# Supplementary note: sequence changes in a 64-residue minibinder against prefoldin subunit beta

## Target, site and starting design

The target was prefoldin subunit beta from the TACK group of archaea; the sequence used may be one domain of the protein. Prefoldin is a chaperone that captures unfolded proteins and passes them to a chaperonin.

Target sequence: MATKIPPKVQQLLKQLDDYQKTYNAIVAQKQQLQAALLEHKNALEAVKTAKENEVYKLAGTVFFKTDKDQVIKELEESITLLEARISTLEKQEKRLMDDIKRINQEIREYVSRPKQGG

The site combined several kinds of surface. One helix offered E39, H40, N42, A43, A46 and V47, and the loop after it carried the charged residues K51 and E52. Two strands followed, E54 to L58 and V62 to K65, joined by a turn at G60 and T61. A further helix contributed V71, E74 and L75. The surface was therefore largely nonpolar, with charges around it and exposed strand backbone available for hydrogen bonding.

Starting binder sequence: SKRAEVLELVRSTARASGTIPADPGVYDEELIDEIIEILRPYYSEERLRRIRESLERIAREAAQ

The binder met this site with three segments. Its helix 1 lay along the target's A43, A46 and V47, with K2 and E5 forming salt bridges to E52 and K51. A loop and short strand, residues 15 to 23, paired with the target's strand backbone at E54, Y56 and L58. Helix 3 placed I51, L55 and I58 against L58, T61, Y56 and F63.

All structures here were computed, and so were the outcomes: as model predictions, the binding effects described may not match what an experiment would find. Each variant was compared with the running best, which was replaced only when a variant was predicted to bind better.

## R15L + A22R

Both mutations fell in the binder's loop segments. R15 packed on the target's E39 and formed a salt bridge with it. A22 made a backbone-to-backbone hydrogen bond with E54 and packed on E54, V55, Y56 and K65.

The predicted effect was neutral, and the starting design remained the running best. L15 still packed on E39 but had no charge to pair with it. R22 kept all of A22's contacts and added a salt bridge with E54, though it also sat near the like-charged K65. One salt bridge was lost and another gained, which may be why the two changes together balanced out.

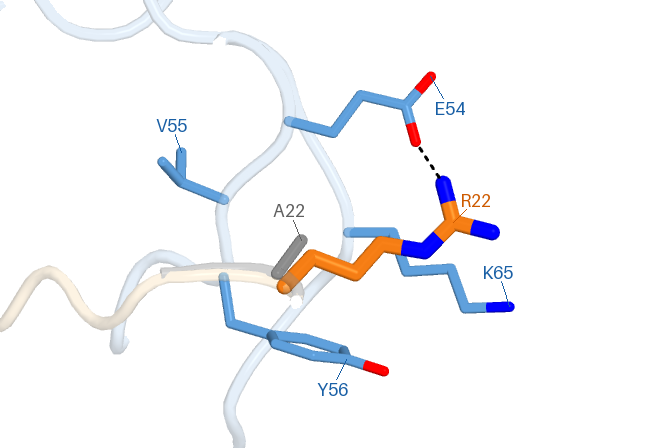
Close-up of A22R with target residues E54, V55, Y56 and K65; the old side chain is gray, the new one orange and the target's residues blue. Only one of the repeated predictions is pictured each time, with dashes for its possible hydrogen bonds; the description keeps to bonds found in a majority of the models.

## S12E + A62G

S12, on helix 1, made only marginal contact with the target's N42, A43 and A46. A62, near the end of helix 3, had no steady contact with the target.

This variant was predicted to bind better than the starting design and became the running best, so E12 and G62 were carried forward. E12 packed on A46, while G62 still touched nothing on the target. The longer side chain at position 12 may have helped by reaching the target's helix, but the two mutations were made together and the gain cannot be assigned to either.

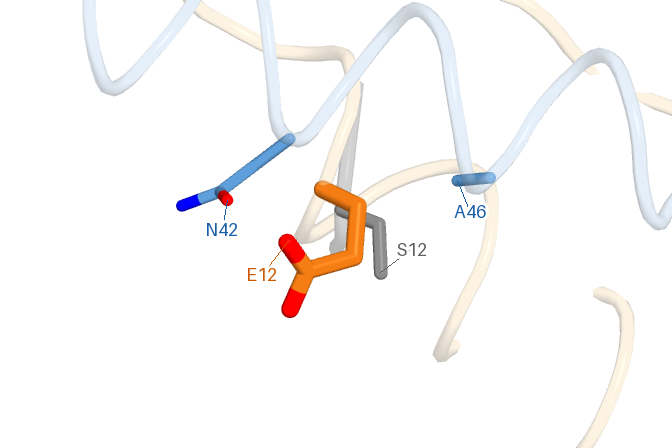
Close-up of S12E with target residues N42 and A46.

## E5V + I58L

E5, on helix 1, formed a salt bridge with the target's K51. I58, on helix 3, packed on Y56 and F63.

The pair was predicted to destabilize the complex, and the running best was unchanged. V5 had no steady contact with the target, and the neighbouring salt bridge between K2 and E52 also disappeared. L58 packed on the same two aromatic residues as before. Removing a negative charge that faced a lysine is a plausible cause, although the contribution of I58L was not separated from it.

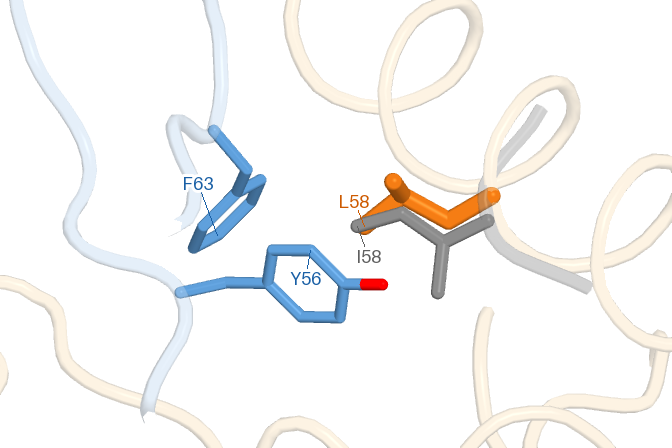
Close-up of I58L with target residues Y56 and F63.

## E5D

This mutation returned to E5 alone, shortening the side chain while keeping its negative charge. In the running best, E5 still paired with K51.

The predicted effect was close to nil, so E5 was retained. D5 only grazed K51, and the K2 to E52 salt bridge was again absent. Losing both salt bridges was therefore not enough, by itself, to lower the prediction. Keeping a negative charge near K51 may be what mattered, more than forming a close pair.

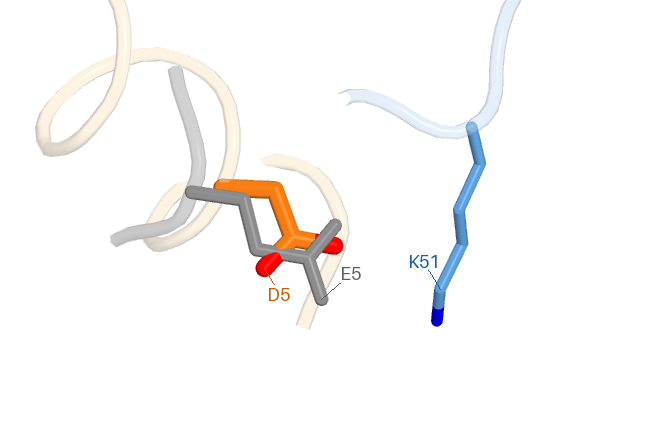
Close-up of E5D with target residue K51.

## S17A + I51E

S17, in the loop before the binder's strand, lightly touched K57, L58, V71 and L75. I51, on helix 3, packed on L58 and T61.

The variant was predicted to bind far worse, and the running best stood. The model no longer placed either residue reliably against the target, so there were no new contacts to interpret. An acidic side chain facing the nonpolar L58 is a likely contributor, but S17A was present too and the loss cannot be pinned on one mutation.

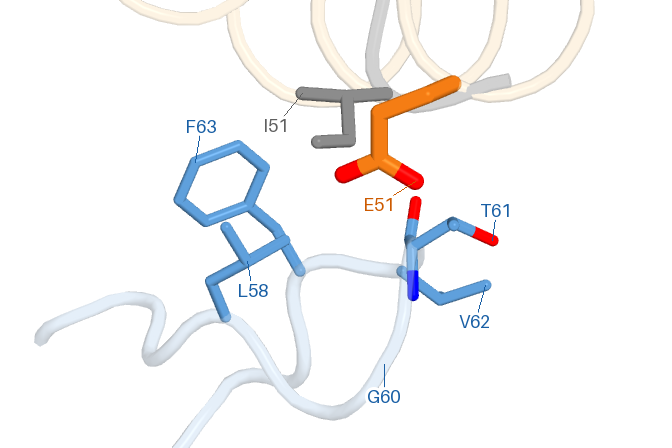
Close-up of I51E, laid onto the earlier design's pose, with target residues L58, G60, T61, V62 and F63.

## T13G

T13 sat on helix 1 and packed on the target's A43. The mutation to glycine removed its side chain.

The predicted effect was strongly negative, and T13 was kept. G13 hardly met A43. E12 shifted its packing from A46 to N42, the E5 to K51 salt bridge was lost, and P21 no longer packed on E52. New packing by T19 on V71 and by S54 on V62 did not make up for this. Glycine lacks a side chain and makes helices more flexible, so both lost contact and a less firmly held helix 1 may have contributed.

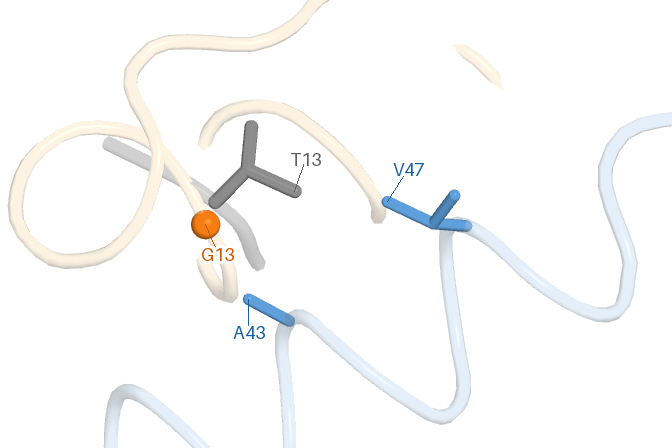
Close-up of T13G with target residues A43 and V47.

## E12T

E12 packed on A46 in the running best. Threonine replaced it with a shorter, uncharged side chain.

The variant was predicted to bind about as well as the running best, which was left as it was. T12 packed on N42 as well as A46. Contact with A46 thus survived without the charge, which suggests that the glutamate's charge was not essential here.

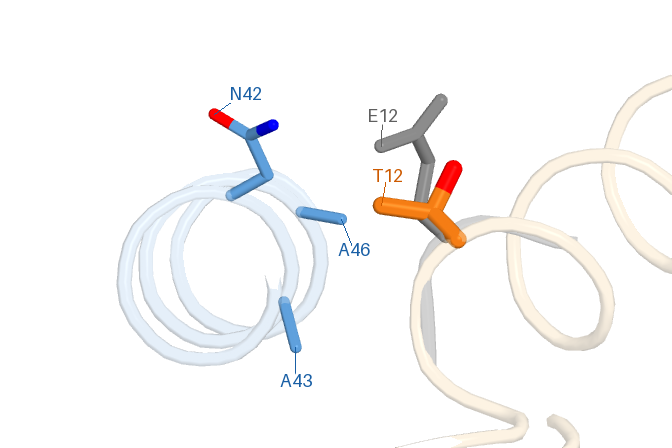
Close-up of E12T with target residues N42, A43 and A46.

## T19F

T19, on the binder's short strand, packed on the target's V47 and V55. The mutation put a large aromatic ring in place of a small side chain.

The complex was predicted to be strongly destabilized, and T19 stayed. Yet F19 packed on V47, V55, K57 and V71, and the side chain of S17 gained a hydrogen bond to the backbone of L58. The contacts do not explain the loss. A ring too bulky for this position is one possibility.

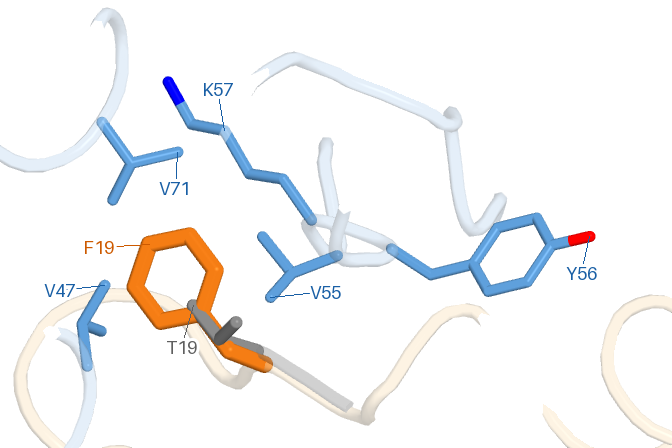
Close-up of T19F with target residues V47, V55, Y56, K57 and V71.

## E12H

Position 12 was tested again, this time with histidine in place of the glutamate that packed on A46.

No meaningful change was predicted, and E12 was retained. H12 packed on A46 just as E12 had. Glutamate, threonine and histidine all kept this contact, so the position appears tolerant of differences in size and charge.

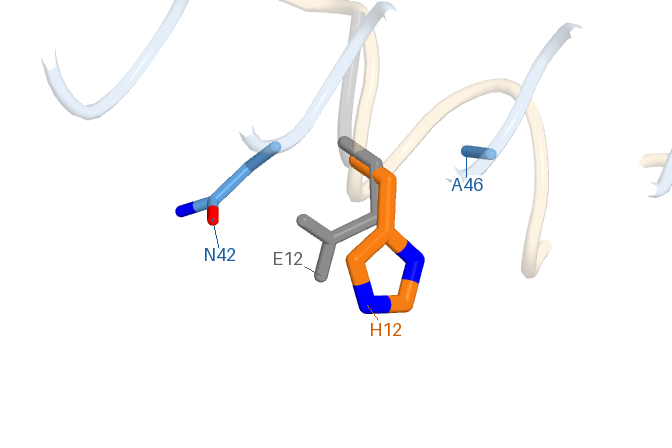
Close-up of E12H with target residues N42 and A46.

## A16K + A22R

A16 packed on the target's H40 from the binder's loop. A22 held its backbone hydrogen bond with E54 and packed on E54, V55, Y56 and K65.

Together the mutations were predicted to make binding far worse, and neither was adopted. The model gave no dependable placement for K16 or R22. A22R had been neutral alongside R15L, which casts more suspicion on A16K, where a long charged side chain replaced a small nonpolar one. That remains tentative, because A16K was not tested alone.

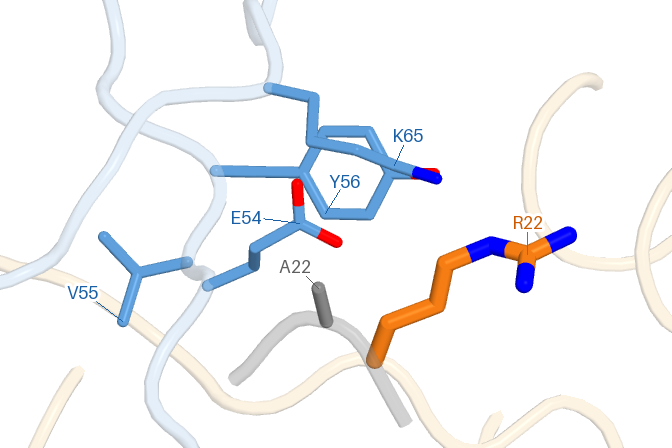
Close-up of A22R, laid onto the earlier design's pose, with target residues E54, V55, Y56 and K65.

## G18L

G18 contributed a backbone-to-backbone hydrogen bond with the target's L58 but had no side chain to pack. Leucine added one.

This variant was predicted to bind better and became the running best, with L18 joining E12 and G62. The backbone hydrogen bond remained, and L18 packed on L58 and F63. Nearby, A16 gained packing on E39 and S17 on L75. A nonpolar side chain meeting nonpolar target residues is the likely reason for the gain.

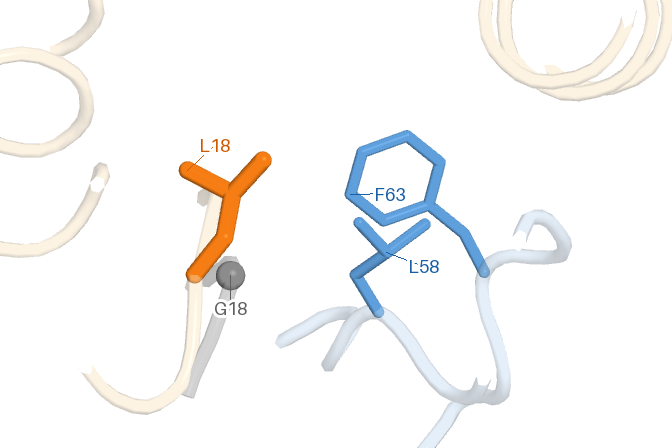
Close-up of G18L with target residues L58 and F63.

## A22P + L55R

A22 still combined its backbone hydrogen bond with E54 and packing on E54, V55, Y56 and K65. L55, on helix 3, packed on F63.

The predicted effect was strongly negative, and the running best was kept. Neither P22 nor R55 was placed with any certainty. Proline restricts the backbone, and arginine brings charge to a spot where leucine had met an aromatic ring. Either could have done harm, and the pair does not show which did.

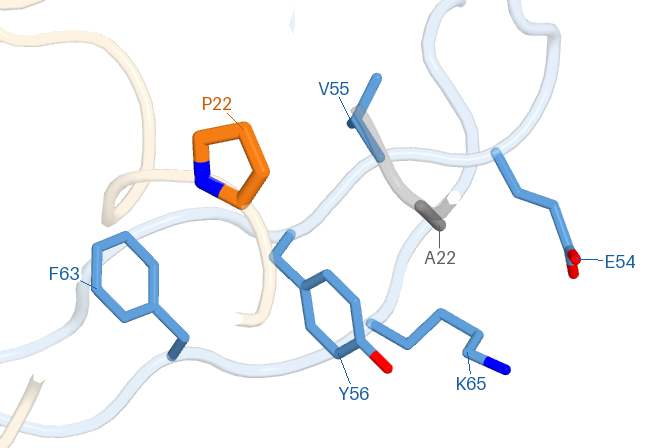
Close-up of A22P, laid onto the earlier design's pose, with target residues E54, V55, Y56, F63 and K65.

## R47Q

R47, on helix 3, used its side chain to hydrogen bond to the backbone of G60 and also packed on T61. Glutamine kept the polarity but removed the positive charge.

The prediction barely moved, so R47 remained. Q47 still packed on T61 but lost the hydrogen bond to G60. That bond, and the charge, seem to have counted for little at this position.

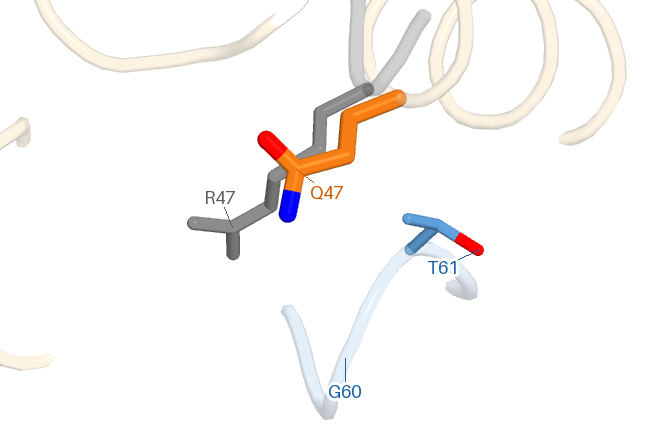
Close-up of R47Q with target residues G60 and T61.

## T19Y + R50Q

T19 packed on V47 and V55. R50, on helix 3, packed on T61.

The variant was predicted to bind far worse than the running best, and both original residues were kept. Y19 packed on V47, K57 and V71 but not on V55. Q50 packed on T61 and hydrogen bonded to it. The recent contacts of A16 with E39 and S17 with L75 were lost. The result is in keeping with the poor prediction for F19, another large aromatic residue, though R50Q was not tested separately.

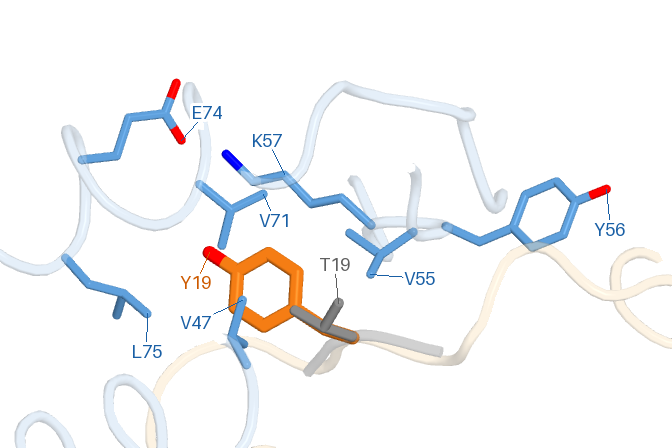
Close-up of T19Y with target residues V47, V55, Y56, K57, V71, E74 and L75.

## I51S

In the running best, I51 packed on L58, T61 and F63. Serine replaced it with a small polar side chain.

Predicted binding was essentially unchanged, and I51 was retained. S51 only brushed L58, G60, T61 and F63, and A16 lost its packing on E39. The contacts do not explain why so much lost packing cost so little. Nonpolar bulk at position 51 was apparently not indispensable.

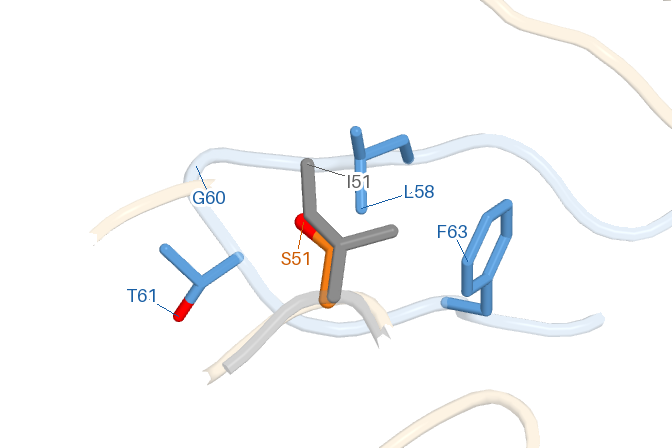
Close-up of I51S with target residues L58, G60, T61 and F63.

## T19F with L18 present

The phenylalanine mutation was repeated now that L18 was in place. T19 again packed on V47 and V55.

The variant was once more predicted to destabilize the complex severely, and T19 was kept. F19 packed on K57, V71 and L75, giving up both valines. S17 lost its packing on L75 and P21 its packing on E52, while E12 gained N42. The large ring may have displaced its neighbours, which would fit the poor predictions for aromatic residues here.

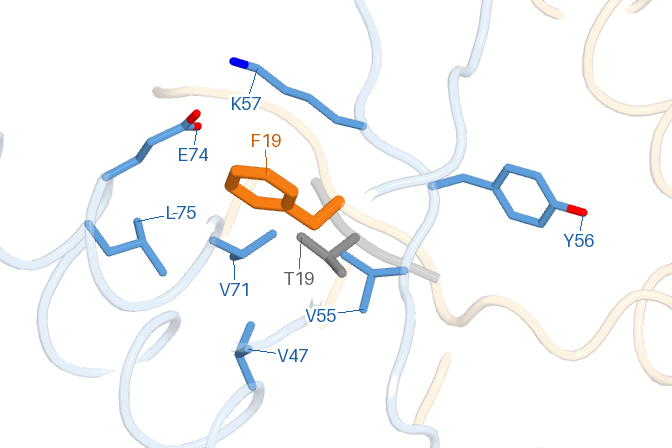
Close-up of T19F with target residues V47, V55, Y56, K57, V71, E74 and L75.

## S17I

S17 packed on L75 of the target's second helix. Isoleucine offered a larger, nonpolar side chain at the same loop position.

The variant was predicted to bind better and became the running best. I17 packed on K57, E74 and L75, although A16 lost its packing on E39. Greater nonpolar contact, especially with L75, is the probable source of the improvement.

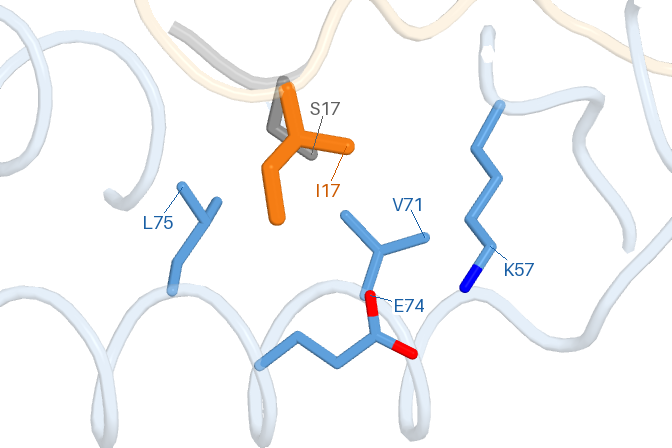
Close-up of S17I with target residues K57, V71, E74 and L75.

## Final design

The S17I variant was the overall best. It differed from the starting design by S12E, S17I, G18L and A62G, and was predicted to bind far better.

Final binder sequence: SKRAEVLELVRETARAILTIPADPGVYDEELIDEIIEILRPYYSEERLRRIRESLERIAREGAQ

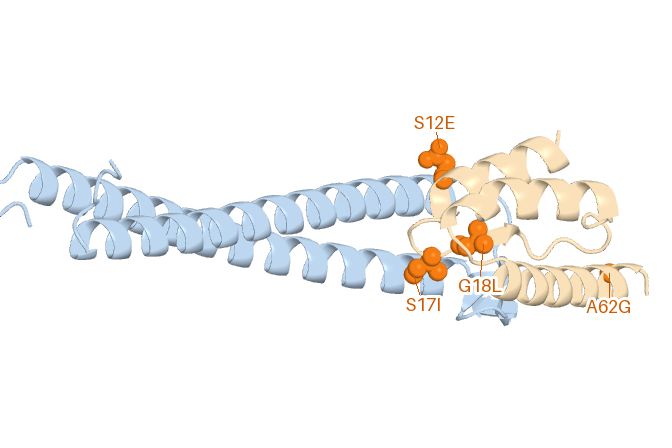
The whole final complex, with the target pale blue, the binder pale orange and the side chains that differ from the start shown as orange spheres.

## What this target wants from a binder

The predictions favor a binder that pairs its short strand with the target's strand backbone at E54, Y56 and L58, then fills the nonpolar surface beside it. Positions 17 and 18 gave the clearest lessons, since each improved as a single mutation: isoleucine at 17 suited K57, E74 and L75, and leucine at 18 suited L58 and F63.

Position 19, between V47 and V55, favored threonine. Phenylalanine failed there twice in the predictions, and tyrosine did so alongside another mutation, so large aromatic side chains are best avoided. At position 13, facing A43, threonine was strongly favored over glycine.

Near K51, a negative charge at position 5 is a sensible choice: aspartate matched glutamate, while valine was part of a worse pair. Position 12 accepted glutamate, threonine or histidine against A46, and position 47 accepted arginine or glutamine near T61.

Other advice is less certain because mutations were combined. Small alanine is the safer choice at 16, and at 22 arginine was tolerated in one pair but not in another. On helix 3, serine could replace isoleucine at 51, but glutamate there and arginine at 55 both belonged to strongly unfavorable pairs. Charged side chains facing L58 and F63 therefore deserve caution.